# Tuning an antibody Fv against a DUF4377 protein

The target is a DUF4377 domain-containing protein from Flavobacteriaceae.

Target sequence: MKAFILLFTLASLGFTKITQETVTMKASFDGFEDGYYYFTDEEDNNFYFETISKEAAEKYNLLEDEFIGETFEVTYKIETKTDENDEEYESYSIVKLQLIEEE

Starting Fv, with heavy (HC) and light (LC) chains each numbered sequentially: VH: EVQLVQSGAEVKKPGESLKISCKGSGYTFTDYFIGWVRQMPGKGLEWMGIIDAGDSYIRYSPSFQGQVTISADKSITTAYLQWSSLKASDTAMYYCARASPHDPHRFDHWGQGTLVTVSS VL: DIVMTQTPLSSPVTLGQPASISCRSSQSVKIVQKGDLLYWLQQRPGQPPRLLIYEATKRESGVPDRFSGSGAGTDFTLKISRVEAEDVGVYYCMQGLRSPITFGGGTKVEIK

Modelled complex:
């Protein structure tokens, strides 16, 4: 029973896409602070990302204030990593960014 | 064993410079952030800023931007807090604290503090 | 800046009795990937701060299980189930979502 409930919980988290947990969302850039890239979606949910792909970083310099407040289509992935104490954690990284221009 | 050992207490006059240190040991220094926290006598805690010990990325609290300099020397696993010209209002206890790279504000280890006294 | 408001200012407690400390943030400190970036620190007299709770509810390694954190969004609570003499000190909440990182004003726990 407990194992069955655990499987149901994992399935309801939407792991149908399996091998690559790539997600795309629309969000505004809040800034790069303390090693993280911060975004807020249209529902005021806060997100942060630990790393950014070279492609996205070369396209948009998020280390400066130029893009704060701008809206992007953000594509990110989730990886399970292990720290130096053998503890697992989830790492969120930006794979692709596309600026969304308003008229 | 993770340790943060700070330099000793300082007694200074207004206008003098000062550089205090925080030496980390027992872990990979360049993988972690070092934060600085001020506690004025009888008061609460104030975040001053943070440095990534690996790449020297620095973020200051607006209240301390331009007032202090945060730096690190990774070859001796040491972070620094520096004033070019001390004021009497800089009299306080100063703490350094280590934070994990995947939770940069989870200050899991703290130095013993450095008391700085600035009096005319 | 996110303002952190603690109550009470002072919490005198009889040994062995519970203590409860409230912290309210001026805006949400939740991040989707981790939950609430809310931390509780203990500062014993003459000592540096010590991390007790991270992510609002998770105990740091080595922290006794009589300490527990609860709450979400903007309202958070630190509870000490049975206060011991070594629990005397000042307790601070801290948010880690937005620079500048801000602390509550502190709650002094003392034995009456």
């Amino acid at each position: 029973m407990k194992a069955f409930i655990l499987l149901f919980t994992l399935a309801s988290l939407g792991f149908t896409k399996i091998t690559q947990e790539t997600v795309t969302m629309k969000a505004s850039f809040d800034g790069f602070e303390d090693g993280y890239y911060y975004f807020t979606d249209e529902e005021d949910n806060n997100f942060y990302f630990e790393t950014i792909s070279k492609e996205a970083a070369e396209k948009y310099n998020l280390l400066e204030d130029e893009f704060i407040g701008e809206t992007f289509e953000v594509t990110y992935k989730i990886e399970t990593k292990t720290d130096e104490n053998d503890e697992e954690y989830e790492s969120y990284s930006i794979v692709k960014l596309q600026l969304i221009e308003e008229e | 064993e993770v340790q943060l050992v700070q330099s000793g207490a300082e007694v200074k006059k207004p206008g003098e410079s000062l550089k205090i240190s925080c030496k980390g040991s027992g872990y990979t220094f360049t993988d972690y952030f070092i934060g600085w926290v001020r506690q004025m006598p009888g008061k609460g805690l104030e975040w001053m800023g943070i440095i990534d010990a690996g790449d020297s990325y620095i973020r200051y609290s607006p209240s301390f931007q331009g007032q202090v300099t945060i730096s690190a020397d990774k070859s001796i696993t040491t972070a620094y807090l520096q004033w070019s010209s001390l004021k009497a209002s800089d009299t306080a206890m100063y703490y350094c604290a280590r934070a994990s790279p995947h939770d940069p504000h989870r200050f899991d280890h703290w130095g013993q503090g450095t008391l700085v006294t600035v009096s005319s | 800046d996110i303002v952190m408001t603690q109550t009470p200012l002072s919490s005198p407690v009889t040994l062995g009795q519970p203590a409860s400390i409230s912290c309210r943030s001026s805006q949400s400190v939740k991040i989707v990937q981790k939950g609430d970036l809310l931390y509780w620190l203990q500062q014993r007299p003459g000592q540096p701060p010590r991390l007790l709770i991270y992510e609002a509810t998770k105990r740091e390694s080595g922290v006794p299980d009589r300490f527990s954190g609860s709450g979400a969004g903007t309202d958070f609570t630190l509870k000490i189930s049975r206060v011991e003499a070594e629990d005397v000190g000042v307790y601070y909440c801290m948010q880690g979502l937005r620079s500048p990182i801000t602390f509550g004003g502190g709650t002094k726990v003392e034995i009456k």

All structures and all effects on binding described here are computed rather than measured.

## Trial 1: HC D52Y/LC L97F

Is predicted binding worse or better with HC D52Y/LC L97F?

Result: Better, and this design becomes the parent for the next trial. In CDR-L3, LC F97 rests against target N46 as the leucine does, and its backbone adds a hydrogen bond to target Y38. Nearby, LC R98 trades a hydrogen bond with target N46 for packing against Y38, while HC T28 gains a hydrogen bond to target E84. HC position 52, in CDR-H2, has no lasting contact before or after. This trial alone cannot divide the credit.

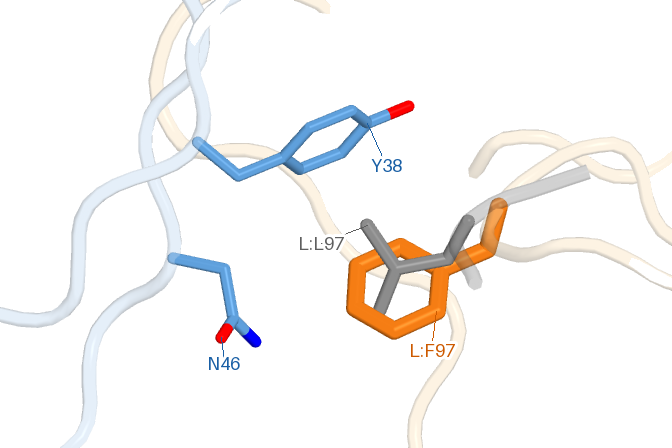
LC L97F beside target Y38 and N46, with the old side chain gray, the new one orange and target residues blue. Only one of the repeated predictions is pictured each time, with dashes for its possible hydrogen bonds; the text follows the consensus of the predictions, so the two can differ.

## Trial 2: LC S99Y

What happens to binding when the Fv carries LC S99Y?

Result: Predicted binding deteriorates sharply, and the parent stays. LC S99, in CDR-L3, hydrogen-bonds to target D34. The tyrosine variant cannot be placed reliably on the target, so its contacts are unknown. The ring may be too large for the space.

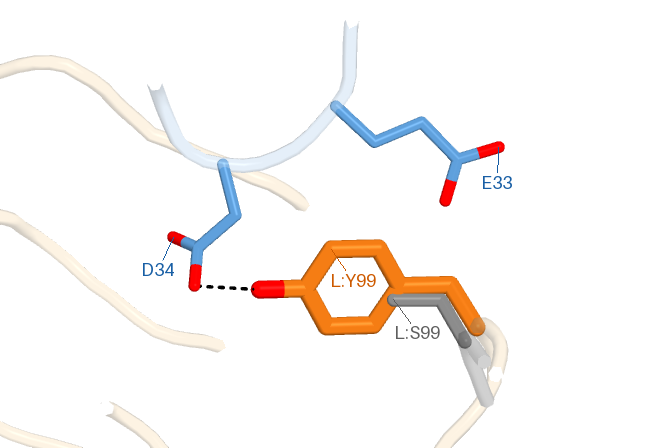
LC S99Y with target E33 and D34.

## Trial 3: LC V32Q

Does LC V32Q improve recognition of the target?

Result: No; modelled recognition is essentially unaffected, and valine is kept. Either residue at this CDR-L1 position lies against target N45 and F47 and forms a backbone-to-backbone hydrogen bond with N46. That bond needs no particular side chain, which may explain the tolerance.

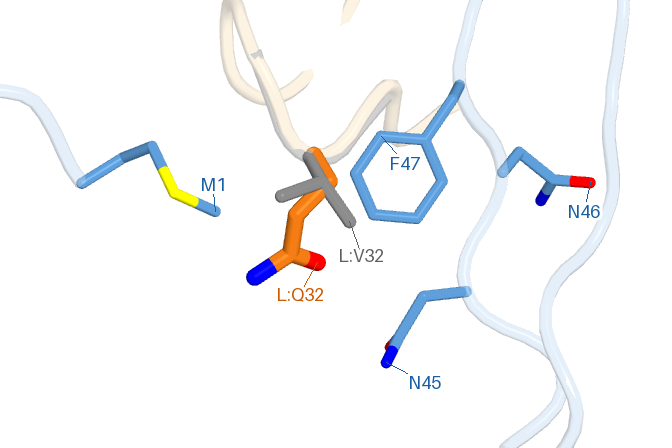
LC V32Q with target N45, N46 and F47.

## Trial 4: HC H105A

Will the target be bound less tightly after HC H105A?

Result: Yes, less tightly in the prediction, so histidine stays. HC H105, in CDR-H3, both presses against target D34 and hydrogen-bonds to it, while alanine does neither. Among other shifts, LC R98 loses its salt bridge to target D30. Removing a hydrogen-bond donor from beside the D34 carboxylate is a likely cost.

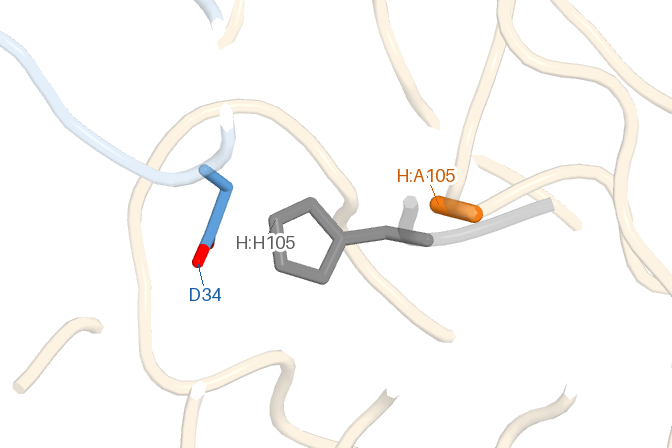
HC H105A with target D34.

## Trial 5: LC L37N

Suppose LC L37N is swapped in. Is that an upgrade for binding?

Result: No, a predicted downgrade, and it is dropped. LC L37, in CDR-L1, leans on target Y48, a contact asparagine fails to keep. LC I31 and LC F97 also lose contacts with target Y38. The Y48 ring probably suits a nonpolar neighbour better than a polar amide.

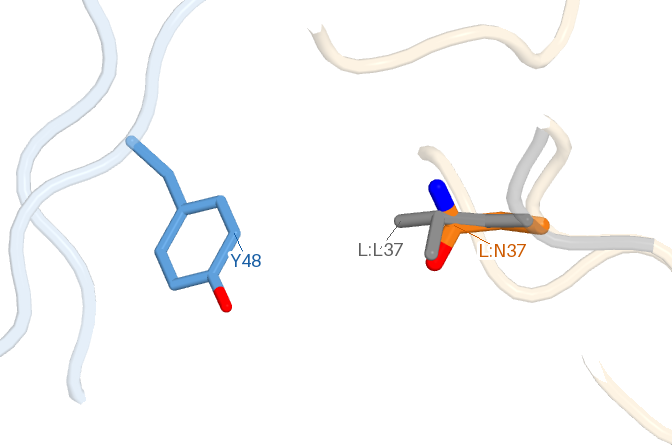
LC L37N with target Y48.

## Trial 6: HC H102Y

Is HC H102Y a gain, a loss or neutral for binding?

Result: A computed loss, so the parent stands. Like histidine, tyrosine at this CDR-H3 position bonds to target Y36 through its backbone and sits against Y89. It adds a hydrogen bond to target Y89 and packing with D83, but HC Y57 loses its packing with target F32. The larger ring may gain local contacts at the expense of the wider fit.

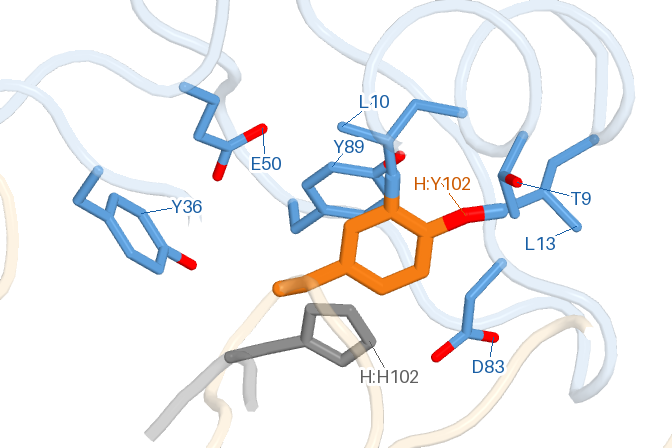
HC H102Y with target residues including Y36, E50, D83 and Y89.

## Trial 7: LC V29L

Is binding worse or better with LC V29L?

Result: Neither; the prediction is about level, and valine remains. Neither hydrophobic side chain engages the target steadily from this CDR-L1 position. LC R98 picks up packing against target E33 without evident benefit.

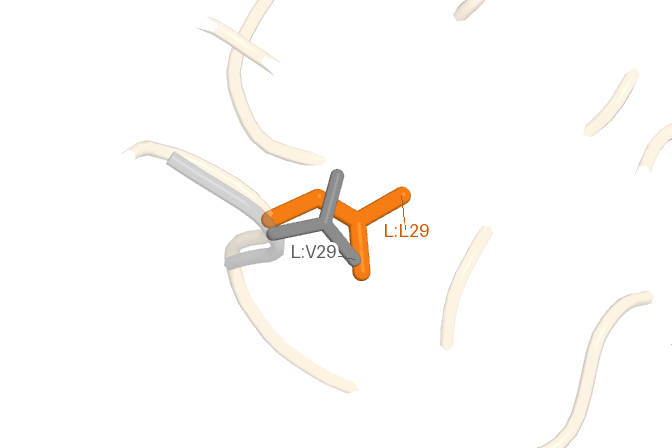
LC V29L, with the old binder laid onto the new pose and no target residue near enough to draw.

## Trial 8: LC K30H/LC I101V

What happens to binding with LC K30H/LC I101V?

Result: It is predicted to improve, and both mutations enter the parent. LC position 30, in CDR-L1, only grazes target N46 with either residue, and LC position 101, in CDR-L3, has no stable contact. Elsewhere, LC Q33 gains packing with target Y48, LC R98 exchanges its salt bridge to target D30 for a hydrogen bond to that residue's backbone, and LC S99 loses its bond to target D34. These mixed changes do not clearly explain the gain, and neither mutation can be singled out.

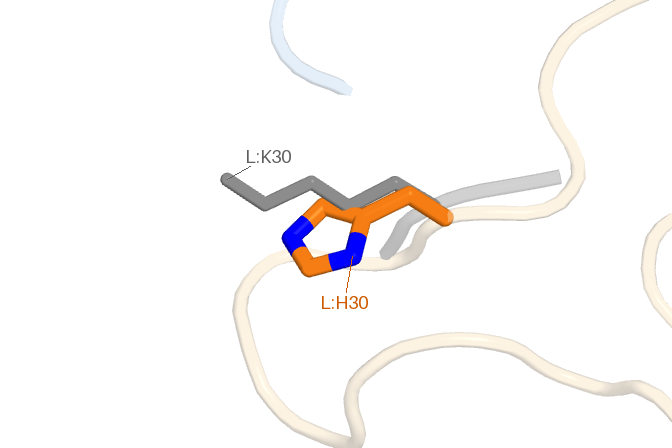
LC K30H, with no target residue close enough to show.

## Trial 9: LC R98Y

Does LC R98Y confer improved recognition?

Result: No, modelled recognition worsens greatly, and arginine is retained. From CDR-L3, LC R98 hydrogen-bonds to the backbone of target D30, forms a salt bridge with E33 and lies against Y38. Tyrosine merely brushes target D30 and E33, and a new salt bridge from HC R59 to E33 does not make up the difference. This acidic patch appears to favor arginine's charge and hydrogen-bond donors.

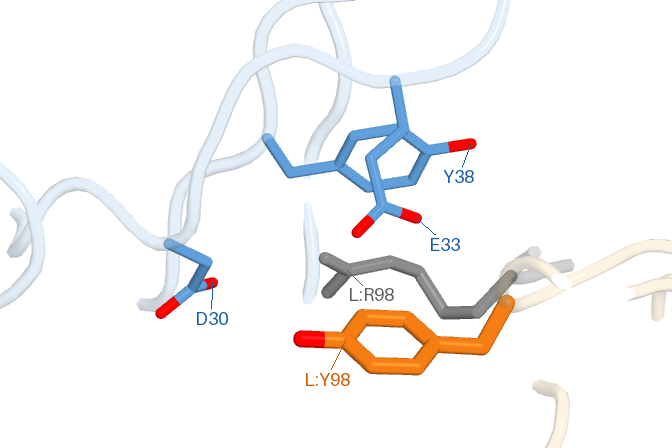
LC R98Y with target D30, E33 and Y38.

## Trial 10: LC T57S

Will the target be held less tightly after LC T57S?

Result: No, about equally tightly by prediction, and the parent is unchanged. This CDR-L2 position has no persistent target contact with either residue, so losing a methyl group plausibly matters little.

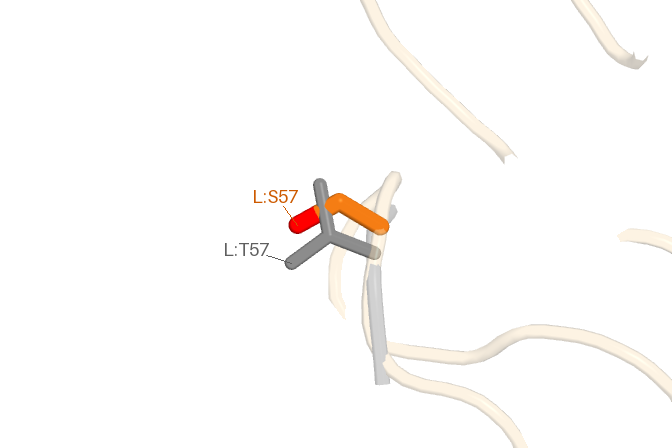
LC T57S, with no target residue within drawing range.

## Trial 11: LC F97L

Suppose LC F97L restores the starting leucine. Is that an upgrade?

Result: No, a downgrade in computed binding, so phenylalanine stays. Both residues pack against target N46 and bond to Y38 through their backbone, so the direct contacts do not explain the difference. Farther off, HC H102 loses a hydrogen bond to target Y89, while HC R59 and LC S99 gain polar contacts. Because this reversal isolates LC position 97, it suggests that phenylalanine contributes to the gain in trial 1.

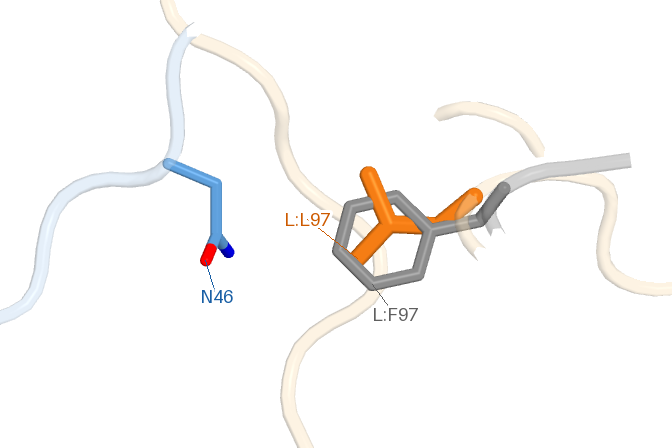
LC F97L with target N46.

## Trial 12: LC V32E/LC S99W

Is LC V32E/LC S99W a gain, a loss or neutral for binding?

Result: A large predicted loss, and neither mutation is kept. LC E32 preserves valine's contacts with target N45, N46 and F47. LC W99 gives up a backbone hydrogen bond to target E33 and settles against D34, while HC F33, Y57 and R59 lose their packing with target D34, F32 and E33, respectively. Together with trial 2, this suggests crowding at LC position 99, although the added negative charge could also hurt against so acidic a target.

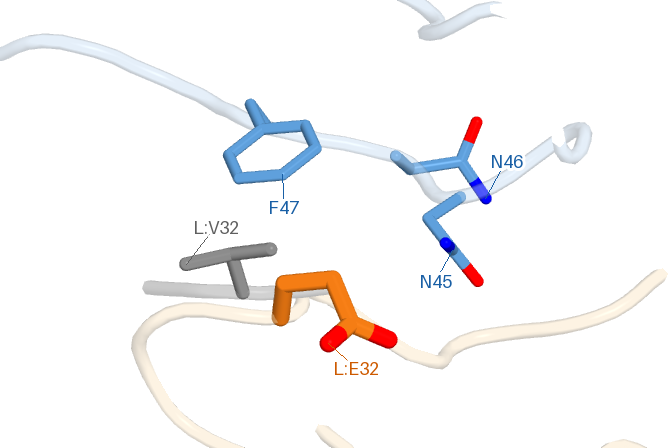
LC V32E with target N45, N46 and F47.

## Trial 13: HC I50V/LC R98K

Is binding worse or better with HC I50V/LC R98K?

Result: Worse in the model, so the pair is discarded. HC position 50, in CDR-H2, has only a glancing contact with target D34 either way. LC K98 just reaches target E33, losing arginine's salt bridge there and its contacts with D30 and Y38. Positive charge alone seems a poor substitute for the flat guanidinium group, though a cost from HC I50V cannot be excluded.

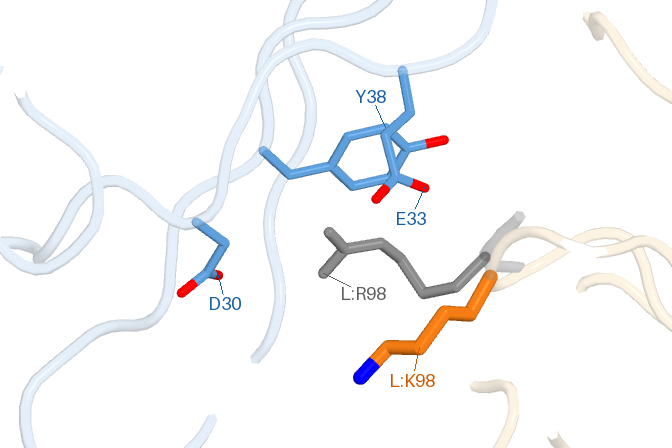
LC R98K with target D30, E33 and Y38.

## Trial 14: HC R59G/LC R98S

What happens to binding when the Fv carries HC R59G/LC R98S?

Result: It is expected to deteriorate, and both arginines stay. In CDR-H2, HC R59 rests on target E33, whereas glycine only skims D34. LC S98 keeps just a faint contact with target E33. HC H102 also loses hydrogen bonds to target E50 and Y89, as LC S99 does to E33. Removing long, positive side chains from an acidic surface is the likely cause, but each mutation's share is unknown.

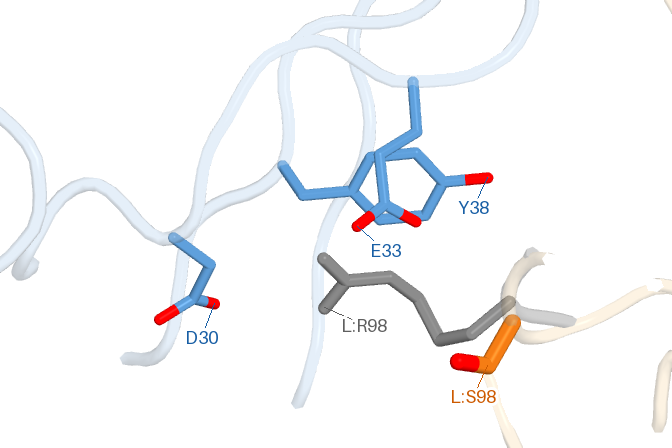
LC R98S with target D30, E33 and Y38.

## Trial 15: HC P101K

Does HC P101K improve recognition of the target?

Result: Yes, predicted recognition improves, and lysine joins the parent. The backbone at this CDR-H3 position hydrogen-bonds to target Y36 before and after, so the contacts offer no explanation. Lysine may attract the acidic target from a distance, or removing proline may let the loop relax.

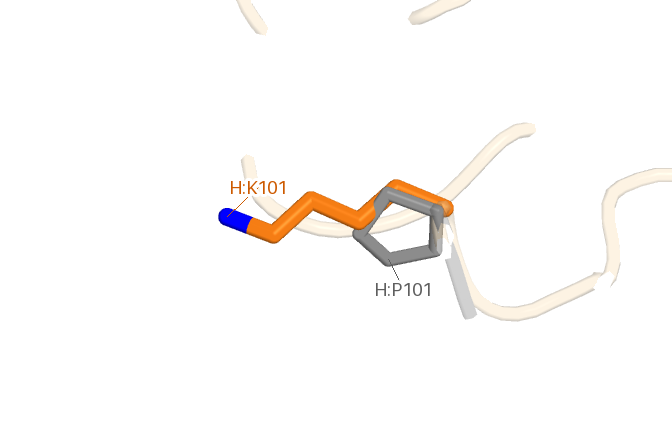
HC P101K, with no target residue near enough to draw.

## Trial 16: LC T57S

Will the updated parent bind less tightly after LC T57S?

Result: No, about equally tightly in the model, and threonine remains. As in trial 10, neither residue makes a lasting contact with the target.

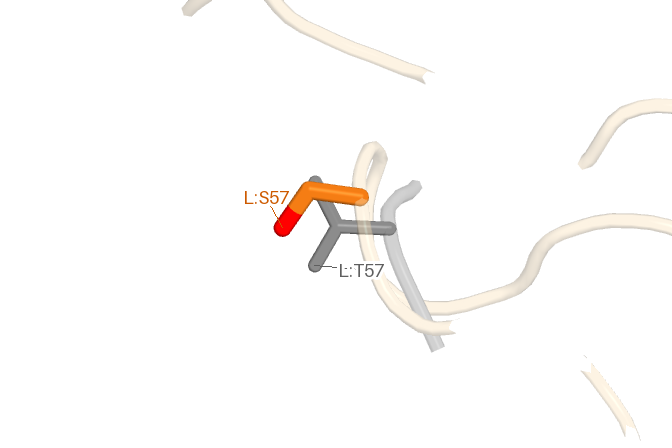
LC T57S, with no target residue close enough to appear.

## Trial 17: HC S100A

Suppose HC S100A is swapped in. Is that an upgrade for binding?

Result: Yes, a predicted upgrade, and it is kept. Neither residue contacts the target steadily, but their CDR-H3 neighbours change partners: HC H102 hydrogen-bonds to target D83 in place of E50, and HC R106 gains a salt bridge with target E87. Hydrogen bonds from HC Y32 to target E84 and from HC Y57 to target D34 are lost. Removing the hydroxyl may let CDR-H3 settle more favorably against the target's acidic D83–E87 stretch.

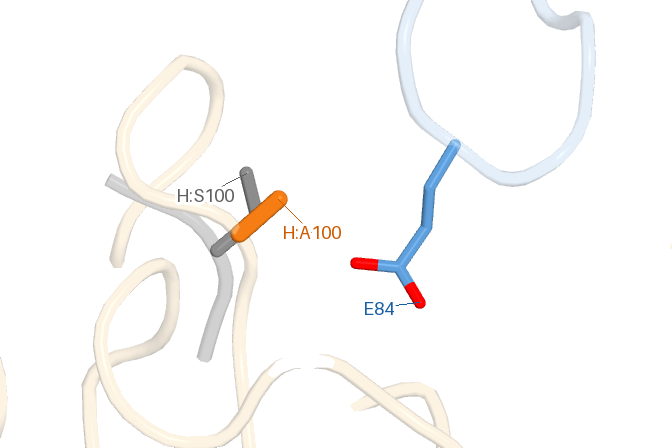
HC S100A with target E84.

## What this target wants from a binder

The best design carries HC D52Y/S100A/P101K and LC K30H/L97F/I101V. It is predicted to bind far better than the start, and its interface is modelled with confidence.

Final sequence: VH: EVQLVQSGAEVKKPGESLKISCKGSGYTFTDYFIGWVRQMPGKGLEWMGIIYAGDSYIRYSPSFQGQVTISADKSITTAYLQWSSLKASDTAMYYCARAAKHDPHRFDHWGQGTLVTVSS VL: DIVMTQTPLSSPVTLGQPASISCRSSQSVHIVQKGDLLYWLQQRPGQPPRLLIYEATKRESGVPDRFSGSGAGTDFTLKISRVEAEDVGVYYCMQGFRSPVTFGGGTKVEIK

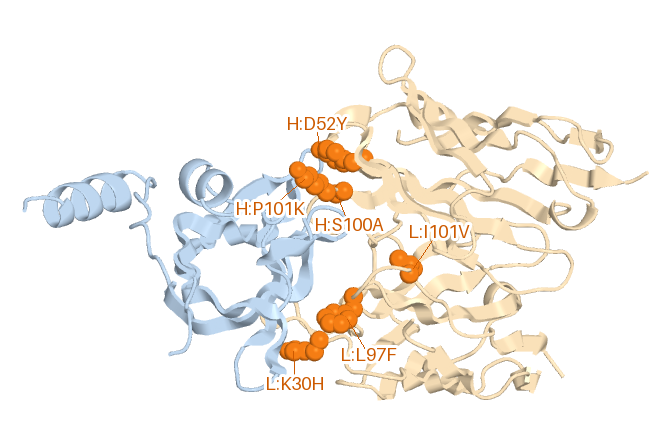
The final complex, with the target pale blue, the binder pale orange and side chains that differ from the start as orange spheres.

Around target D30, E33 and D34, the predictions favor positive charge and well-placed hydrogen-bond donors, most clearly arginine at LC 98 and histidine at HC 105. HC F33, Y57 and R59 surround the same patch. LC 99 fares best as a small serine, since both designs with an aromatic there do far worse.

On the target strands bearing Y38 and N45–Y48, the predictions favor hydrophobic packing from LC L37 and F97, alongside LC I31. LC 32 supplies a backbone hydrogen bond and accepts valine or glutamine.

CDR-H3 meets target Y36, D83, E87 and Y89. Here the models prefer alanine at HC 100, lysine at HC 101 and histidine over tyrosine at HC 102, with HC R106 supplying a salt bridge.

The predictions argue against replacing LC R98, enlarging LC S99, truncating HC H105 or making LC L37 polar. They also reward attention to residues beside the main contacts, where a mutation can help without adding any contact of its own.